The starting design is a 72-residue minibinder set against a bacterial MvaI/BcnI restriction endonuclease domain-containing protein.

Target: MRGWCPQGRGGASPLPRTDERSEFGTGREQTRFFHQMTMQKWTLIQIKIALKELSDKEWVKSNRTHNTGIGKTLEDYLGITENNIALPDFGVMELKSQRAGTASMMTLFTKKPEGVTNAEILKRFGYPDPEYPKHLILHQTITNGKKNARGFHCKIDEKDGKLLILKNRTVLGYYELEFLRQKAAEKIGNGLILVFADCKKENGDEYFHYKEAWLLKNIDPKQFLALSKYDIRLGVYRSGKNAGKPHDHGSAFRLTRLSEKTFPLLFKTHKKIL

Starting binder: MSEEEKELMKAEEEVIKKMKKVQKNEKVMDALMRLLASGNASIEDIVALLKSFGITFTPEQEEFLRELFKDV

A model of the two together, with the target as the first chain:
Amino acid sequence: MRGWCPQGRGGASPLPRTDERSEFGTGREQTRFFHQMTMQKWTLIQIKIALKELSDKEWVKSNRTHNTGIGKTLEDYLGITENNIALPDFGVMELKSQRAGTASMMTLFTKKPEGVTNAEILKRFGYPDPEYPKHLILHQTITNGKKNARGFHCKIDEKDGKLLILKNRTVLGYYELEFLRQKAAEKIGNGLILVFADCKKENGDEYFHYKEAWLLKNIDPKQFLALSKYDIRLGVYRSGKNAGKPHDHGSAFRLTRLSEKTFPLLFKTHKKIL
Amino acid sequence: MSEEEKELMKAEEEVIKKMKKVQKNEKVMDALMRLLASGNASIEDIVALLKSFGITFTPEQEEFLRELFKDV
Repeated sequence: MRGWCPQGRGGASPLPRTDERSEFGTGREQTRFFHQMTMQKWTLIQIKIALKELSDKEWVKSNRTHNTGIGKTLEDYLGITENNIALPDFGVMELKSQRAGTASMMTLFTKKPEGVTNAEILKRFGYPDPEYPKHLILHQTITNGKKNARGFHCKIDEKDGKLLILKNRTVLGYYELEFLRQKAAEKIGNGLILVFADCKKENGDEYFHYKEAWLLKNIDPKQFLALSKYDIRLGVYRSGKNAGKPHDHGSAFRLTRLSEKTFPLLFKTHKKIL
Repeated sequence: MSEEEKELMKAEEEVIKKMKKVQKNEKVMDALMRLLASGNASIEDIVALLKSFGITFTPEQEEFLRELFKDV
């Protein structure tokens, strides 16, 4: 193949510059870039084939007895957890499954808000745990722009570049908006594949029909906050050497309402692949 | 399922079988990866390449093959 040679002069121009110590590494780095891009393309083709095969089986039995079965059954069929060589670059794309007709969610990160400790939040805003009344618990969902029944909400402070977490007028803590944008970009990475399935139960077993899938890329750095929430899940250790000390039971900042209707608002690339 | 849907599903299954054979053949895979790395491969180029290795497609199969490589 002829390389790109600068047109310095007439037909006597040398072949493409191939200096062994090129400061750009252009020949070698371009080859690695094209190889990586080509492998990603092949990986996506393999995923499309596997999804089509799975969809054509129609109803497949869950390999779990509980709510995690939709994701685990998909992962097992695709061979992701068993390191299937047929999908070598799959780890650069997020794979998520969802029940058709329900809102999908994605955890972006689990870091607590800045400017506050979990102990302080629990002490000031916790309430008695119904199962262990001597202990405090705080399980609340905080969304943008609307207070929940206990007065929790979040508010964008554009002047200071923060998302404030509040109860009524009291600020609990905050996130830097740039941190939120960075985490959303990191989580999506080179893409998200979201697979929808119909679900049914027969004789105590759950079945899935994986029928629709989307490739989603390039999350919108402004719009995603409108479709996000912060789930607080704080309590205490119930036993052991740490009994009574503050414990995070699964707090997370999430992107919510993932569906065909919201994909154009959230992602610059939104392509149906099943 | 209509007879038309059965014929389409059958064509798709054949393409999938052929693509799995491609994946298992190192020489074919190497040639395909070089073609894709050129950045300008059409579906016609891919079909011609695979034909040169004895892997052929009917027109219906080529249409599904086109869908597999679409948006990739």

The binder's first, second and fourth helices lie against a target helix running from T38 to D56, and its tail reaches the target's K271. Every structure and every verdict on binding here is computed, not measured.

## Candidate 1

Problem: What does F64W do in the binder's fourth helix?

Solution: It is predicted to be very damaging. F64 only grazes the target's K52, and tryptophan finds no steady partner. Binder L68 gains contact with target I45, so the contacts hardly explain the penalty.

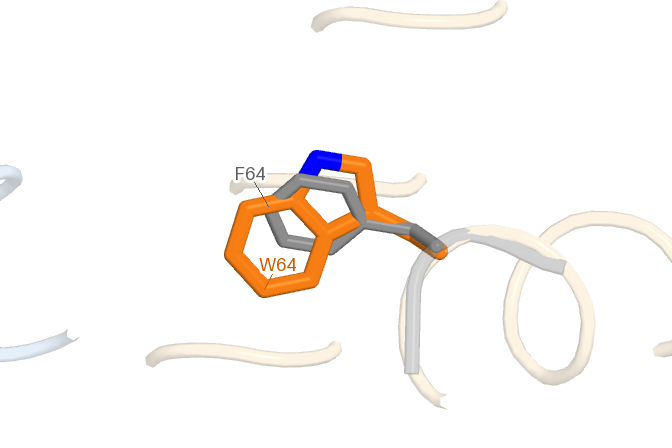
F64W has no target residue near enough to draw; in these close-ups the old side chain is gray, the new one orange and target residues blue. Only one of the repeated predictions is pictured each time, with dashes for its possible hydrogen bonds; the description keeps to bonds found in a majority of the models.

## Candidate 2

Problem: How does L68W fare, one turn along?

Solution: Predicted affinity is far lower. Leucine packs against target I49 while its backbone hydrogen-bonds to target K48. With tryptophan, no reliable pose emerges, suggesting that the ring is too bulky here.

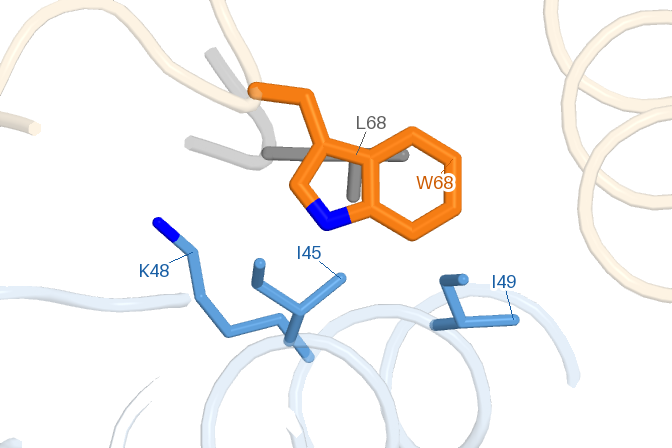
L68W, overlaid on the earlier pose, with target I45, K48 and I49.

## Candidate 3

Problem: What follows from M29A in the second helix?

Solution: The mutation is computed to be unfavorable. Alanine still touches target W42, as methionine does, but the binder shifts. Despite new contacts elsewhere, binder M19 leaves target W42 and binder I16 leaves target E53, which may explain the cost.

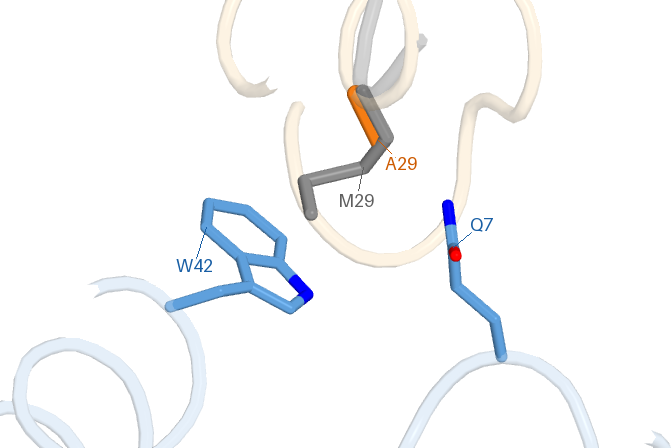
M29A with target Q7 and W42.

## Candidate 4

Problem: What happens with I16K in the first helix?

Solution: Predicted affinity falls sharply. Isoleucine rests against target I49 and E53, whereas lysine yields no dependable pose. Although that glutamate offers an opposite charge, the site probably needs snug nonpolar packing.

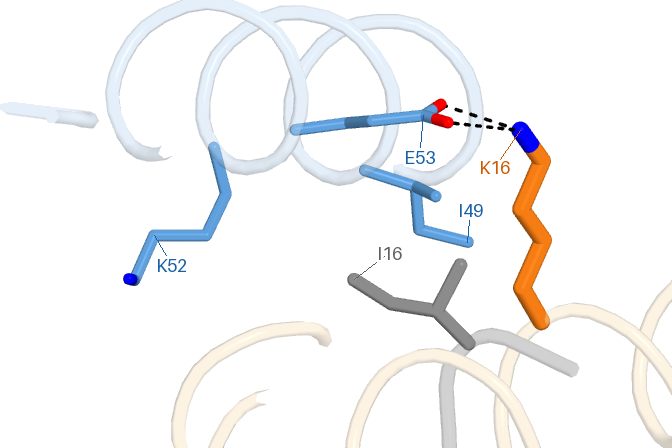
I16K with target I49, K52 and E53.

## Candidate 5

Problem: What is the effect of M9R, earlier in that helix?

Solution: It is predicted to be advantageous. Arginine keeps methionine's packing against target D56 and adds salt bridges to target D56 and E58. A long, positive side chain appears well matched to this acidic patch. M9R enters the current lead.

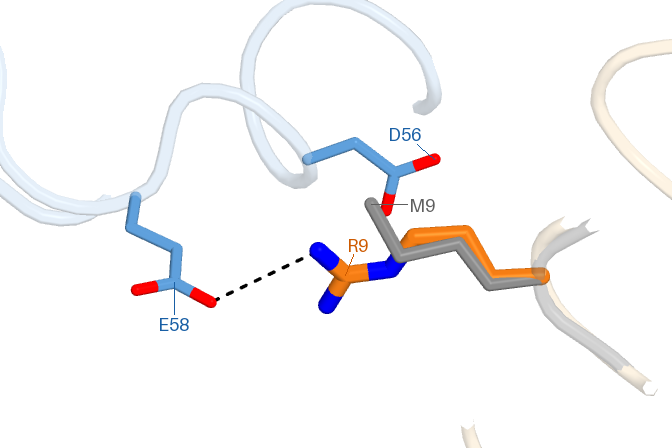
M9R with target D56 and E58.

## Candidate 6

Problem: How does F69V in the fourth helix compare with the current lead?

Solution: Its predicted affinity is lower. Phenylalanine packs against target I45, which the shorter valine scarcely reaches. The binder shifts, separating its M19 from target I49 and its M33 from target W42. The ring's reach probably helps seat the binder.

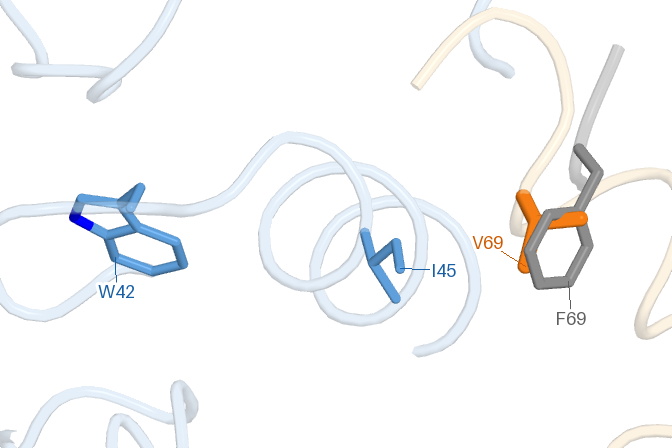
F69V with target W42 and I45.

## Candidate 7

Problem: What comes of M29S+V47A+D71F, in the second helix, third helix and tail?

Solution: The combination is computed to be favorable. Serine retains methionine's contact with target W42, and position 47 has no steady target partner either way. At 71, phenylalanine gives up aspartate's salt bridge to target K271, still packs against that lysine, and also reaches target F90.

The pose shifts, adding contacts from binder V22, Q23 and L36 to target W42, Q46 and K41, respectively, while losing some at binder M19 and M33. No single mutation can take the credit, and all three join M9R in the current lead.

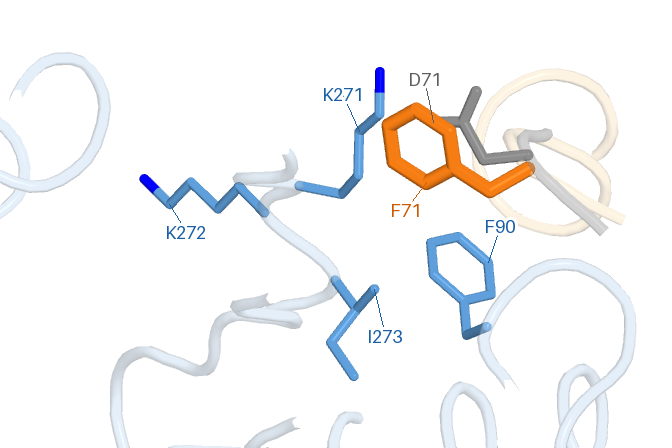
D71F with target F90, K271, K272 and I273.

## Candidate 8

Problem: What does I16Y do in the first helix?

Solution: It is computed to be highly unfavorable. Tyrosine keeps isoleucine's contact with target I49 but trades target E53 for K52. Binder R9 stops packing on target D56, and binder M19 on target W42. The larger ring seems to displace the helix.

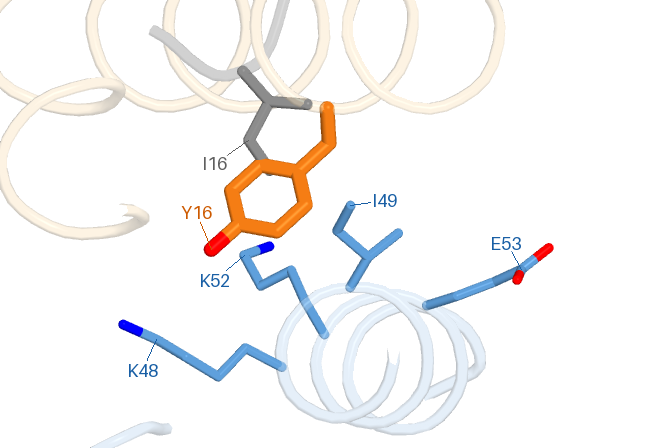
I16Y with target K48, I49, K52 and E53.

## Candidate 9

Problem: And K20W, one turn farther on?

Solution: Predicted affinity is much lower. Tryptophan packs against target W4, I49 and E53 and hydrogen-bonds to E53, but lysine's salt bridge to that glutamate is gone. Binder Q23 also loses its hydrogen bond to target Q46. Extra packing apparently cannot replace these polar pairings.

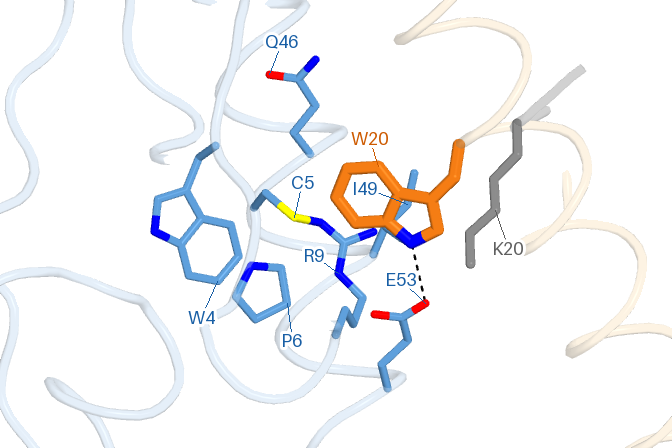
K20W with nearby target residues, including W4, Q46, I49 and E53.

## Candidate 10

Problem: How does the tail respond to F71Q?

Solution: The mutation is predicted to be severely damaging. Glutamine abandons phenylalanine's partners, target F90 and K271, for target K41, and the whole binder shifts. An aromatic ring against another ring and a lysine's hydrocarbon stem plausibly anchors the tail.

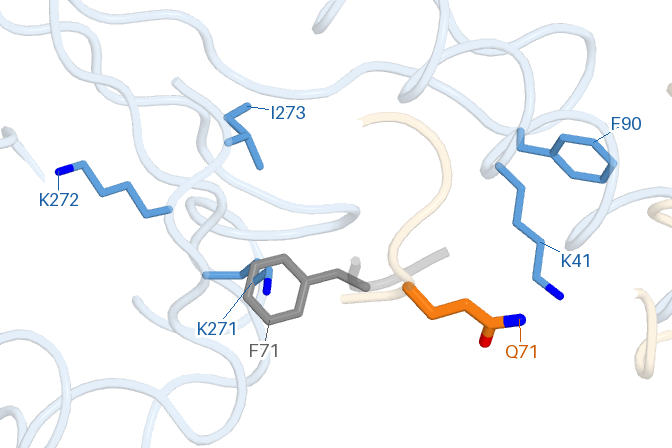
F71Q with target K41, F90 and K271 to I273.

## Candidate 11

Problem: What results from E12V+K20R+L68A, across the first and fourth helices?

Solution: The set is computed to be strongly unfavorable, and no trustworthy pose results. In the current lead, binder E12 and K20 form salt bridges with target K52 and E53, respectively, while binder L68 packs on target I45 and I49. Valine removes a charge, arginine keeps one, and alanine removes nonpolar bulk, but their effects cannot be separated.

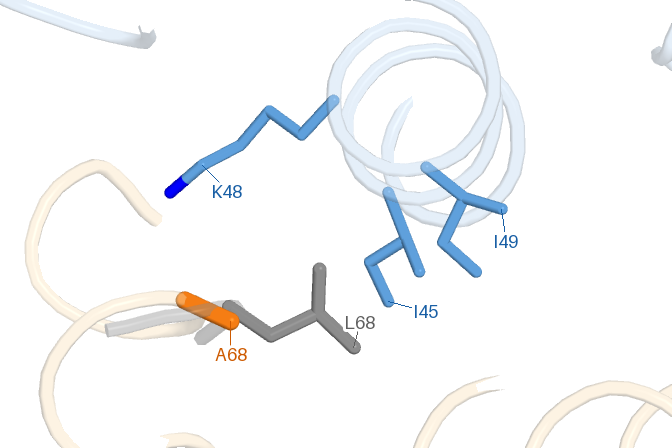
L68A, overlaid on the earlier pose, with target I45, K48 and I49.

## Candidate 12

Problem: What about I16V, which removes one carbon in the first helix?

Solution: Predicted affinity drops steeply. Valine touches target K52 instead of I49 and E53, and the shifted binder loses M19's contact with target W42. With lysine and tyrosine also disfavored, this position seems to need isoleucine's size and shape as well as its nonpolar character.

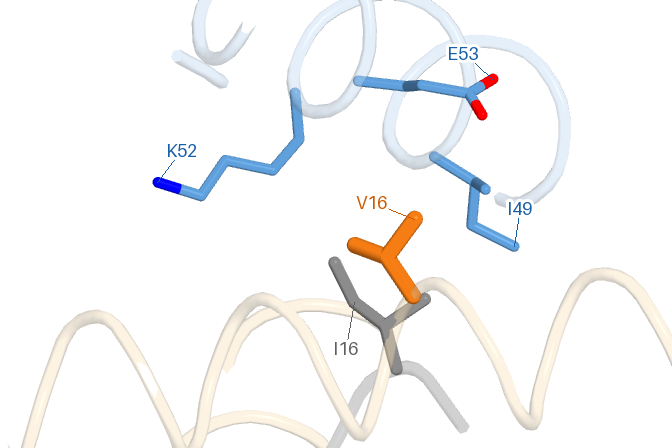
I16V with target I49, K52 and E53.

## Candidate 13

Problem: How does M33R play out in the second helix?

Solution: It is predicted to be very damaging. Methionine packs against target T38 and W42, while arginine holds no steady contact, and binder Q23 lets go of target Q46. Unlike position 9, this site probably offers the charge no acidic partner.

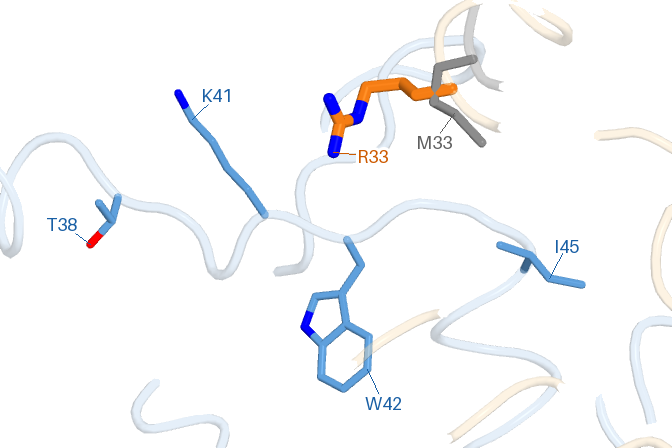
M33R with target T38, K41, W42 and I45.

## Candidate 14

Problem: What does Q23F+E67F+L68M do to the first and fourth helices?

Solution: Predicted affinity is far lower. Binder F23 adds packing on target I45 and I49 but forfeits glutamine's hydrogen bond to target Q46. Binder F67 adds packing on target K48 and I273, while binder M68 keeps target I49 and loses I45. The pose shifts, so the added bulk may disturb the fit, though no mutation can be singled out.

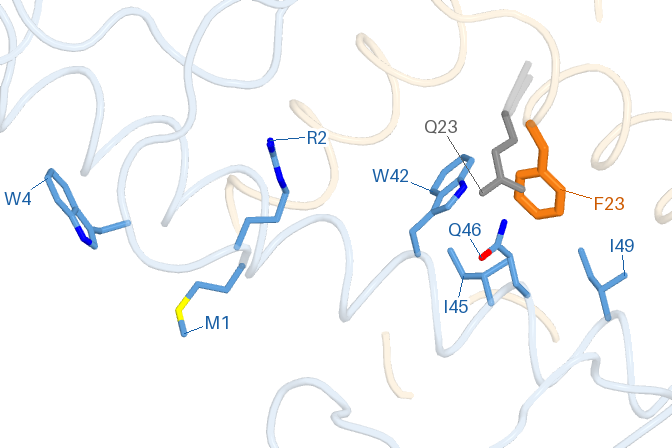
Q23F with nearby target residues, including W42, I45, Q46 and I49.

## Candidate 15

Problem: What happens with Q23N+L32I+F64L, spread over three helices?

Solution: These mutations are computed to be highly unfavorable, leaving the pose uncertain. In the current lead, binder Q23 hydrogen-bonds to target Q46, binder L32 packs on target W42, and binder F64 on target K52. Each replacement keeps similar chemistry but alters reach or branching. Which matters most is unresolved.

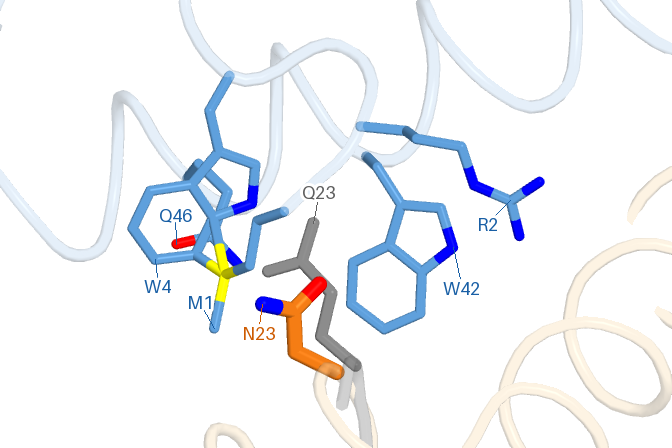
Q23N, overlaid on the earlier pose, with target M1, R2, W4, W42 and Q46.

## What the predictions favor

The best design overall is candidate 7, carrying M9R+M29S+V47A+D71F. Its interface is modelled with confidence, and its predicted affinity is far above that of the start.

Final binder: MSEEEKELRKAEEEVIKKMKKVQKNEKVSDALMRLLASGNASIEDIAALLKSFGITFTPEQEEFLRELFKFV

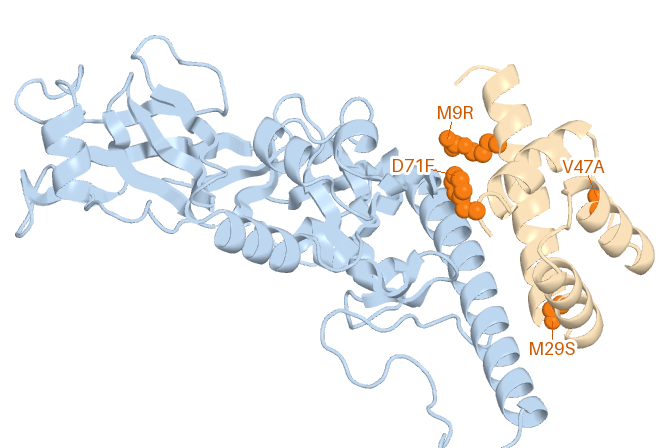
The final complex, with the target pale blue, the binder pale orange and side chains that differ from the start as orange spheres.

The predictions favor closely fitted nonpolar packing along the target helix: binder M33 on target T38 and W42, binder I16 on target I49, and binder L68 and F69 on target I45. In the tail, they favor phenylalanine at 71 against target F90 and K271.

Around this packing, they favor matched polar partners: binder R9 with target D56 and E58, and binder K20 with target E53. The best design also pairs binder E12 with target K52 and binder Q23 with target Q46, though neither position is tested alone.

They argue against positive charge at binder positions 16 and 33, resizing 16, shortening 69, glutamine at 71, and tryptophan at 20, 64 or 68. On this target, extra contacts alone do not promise higher predicted affinity.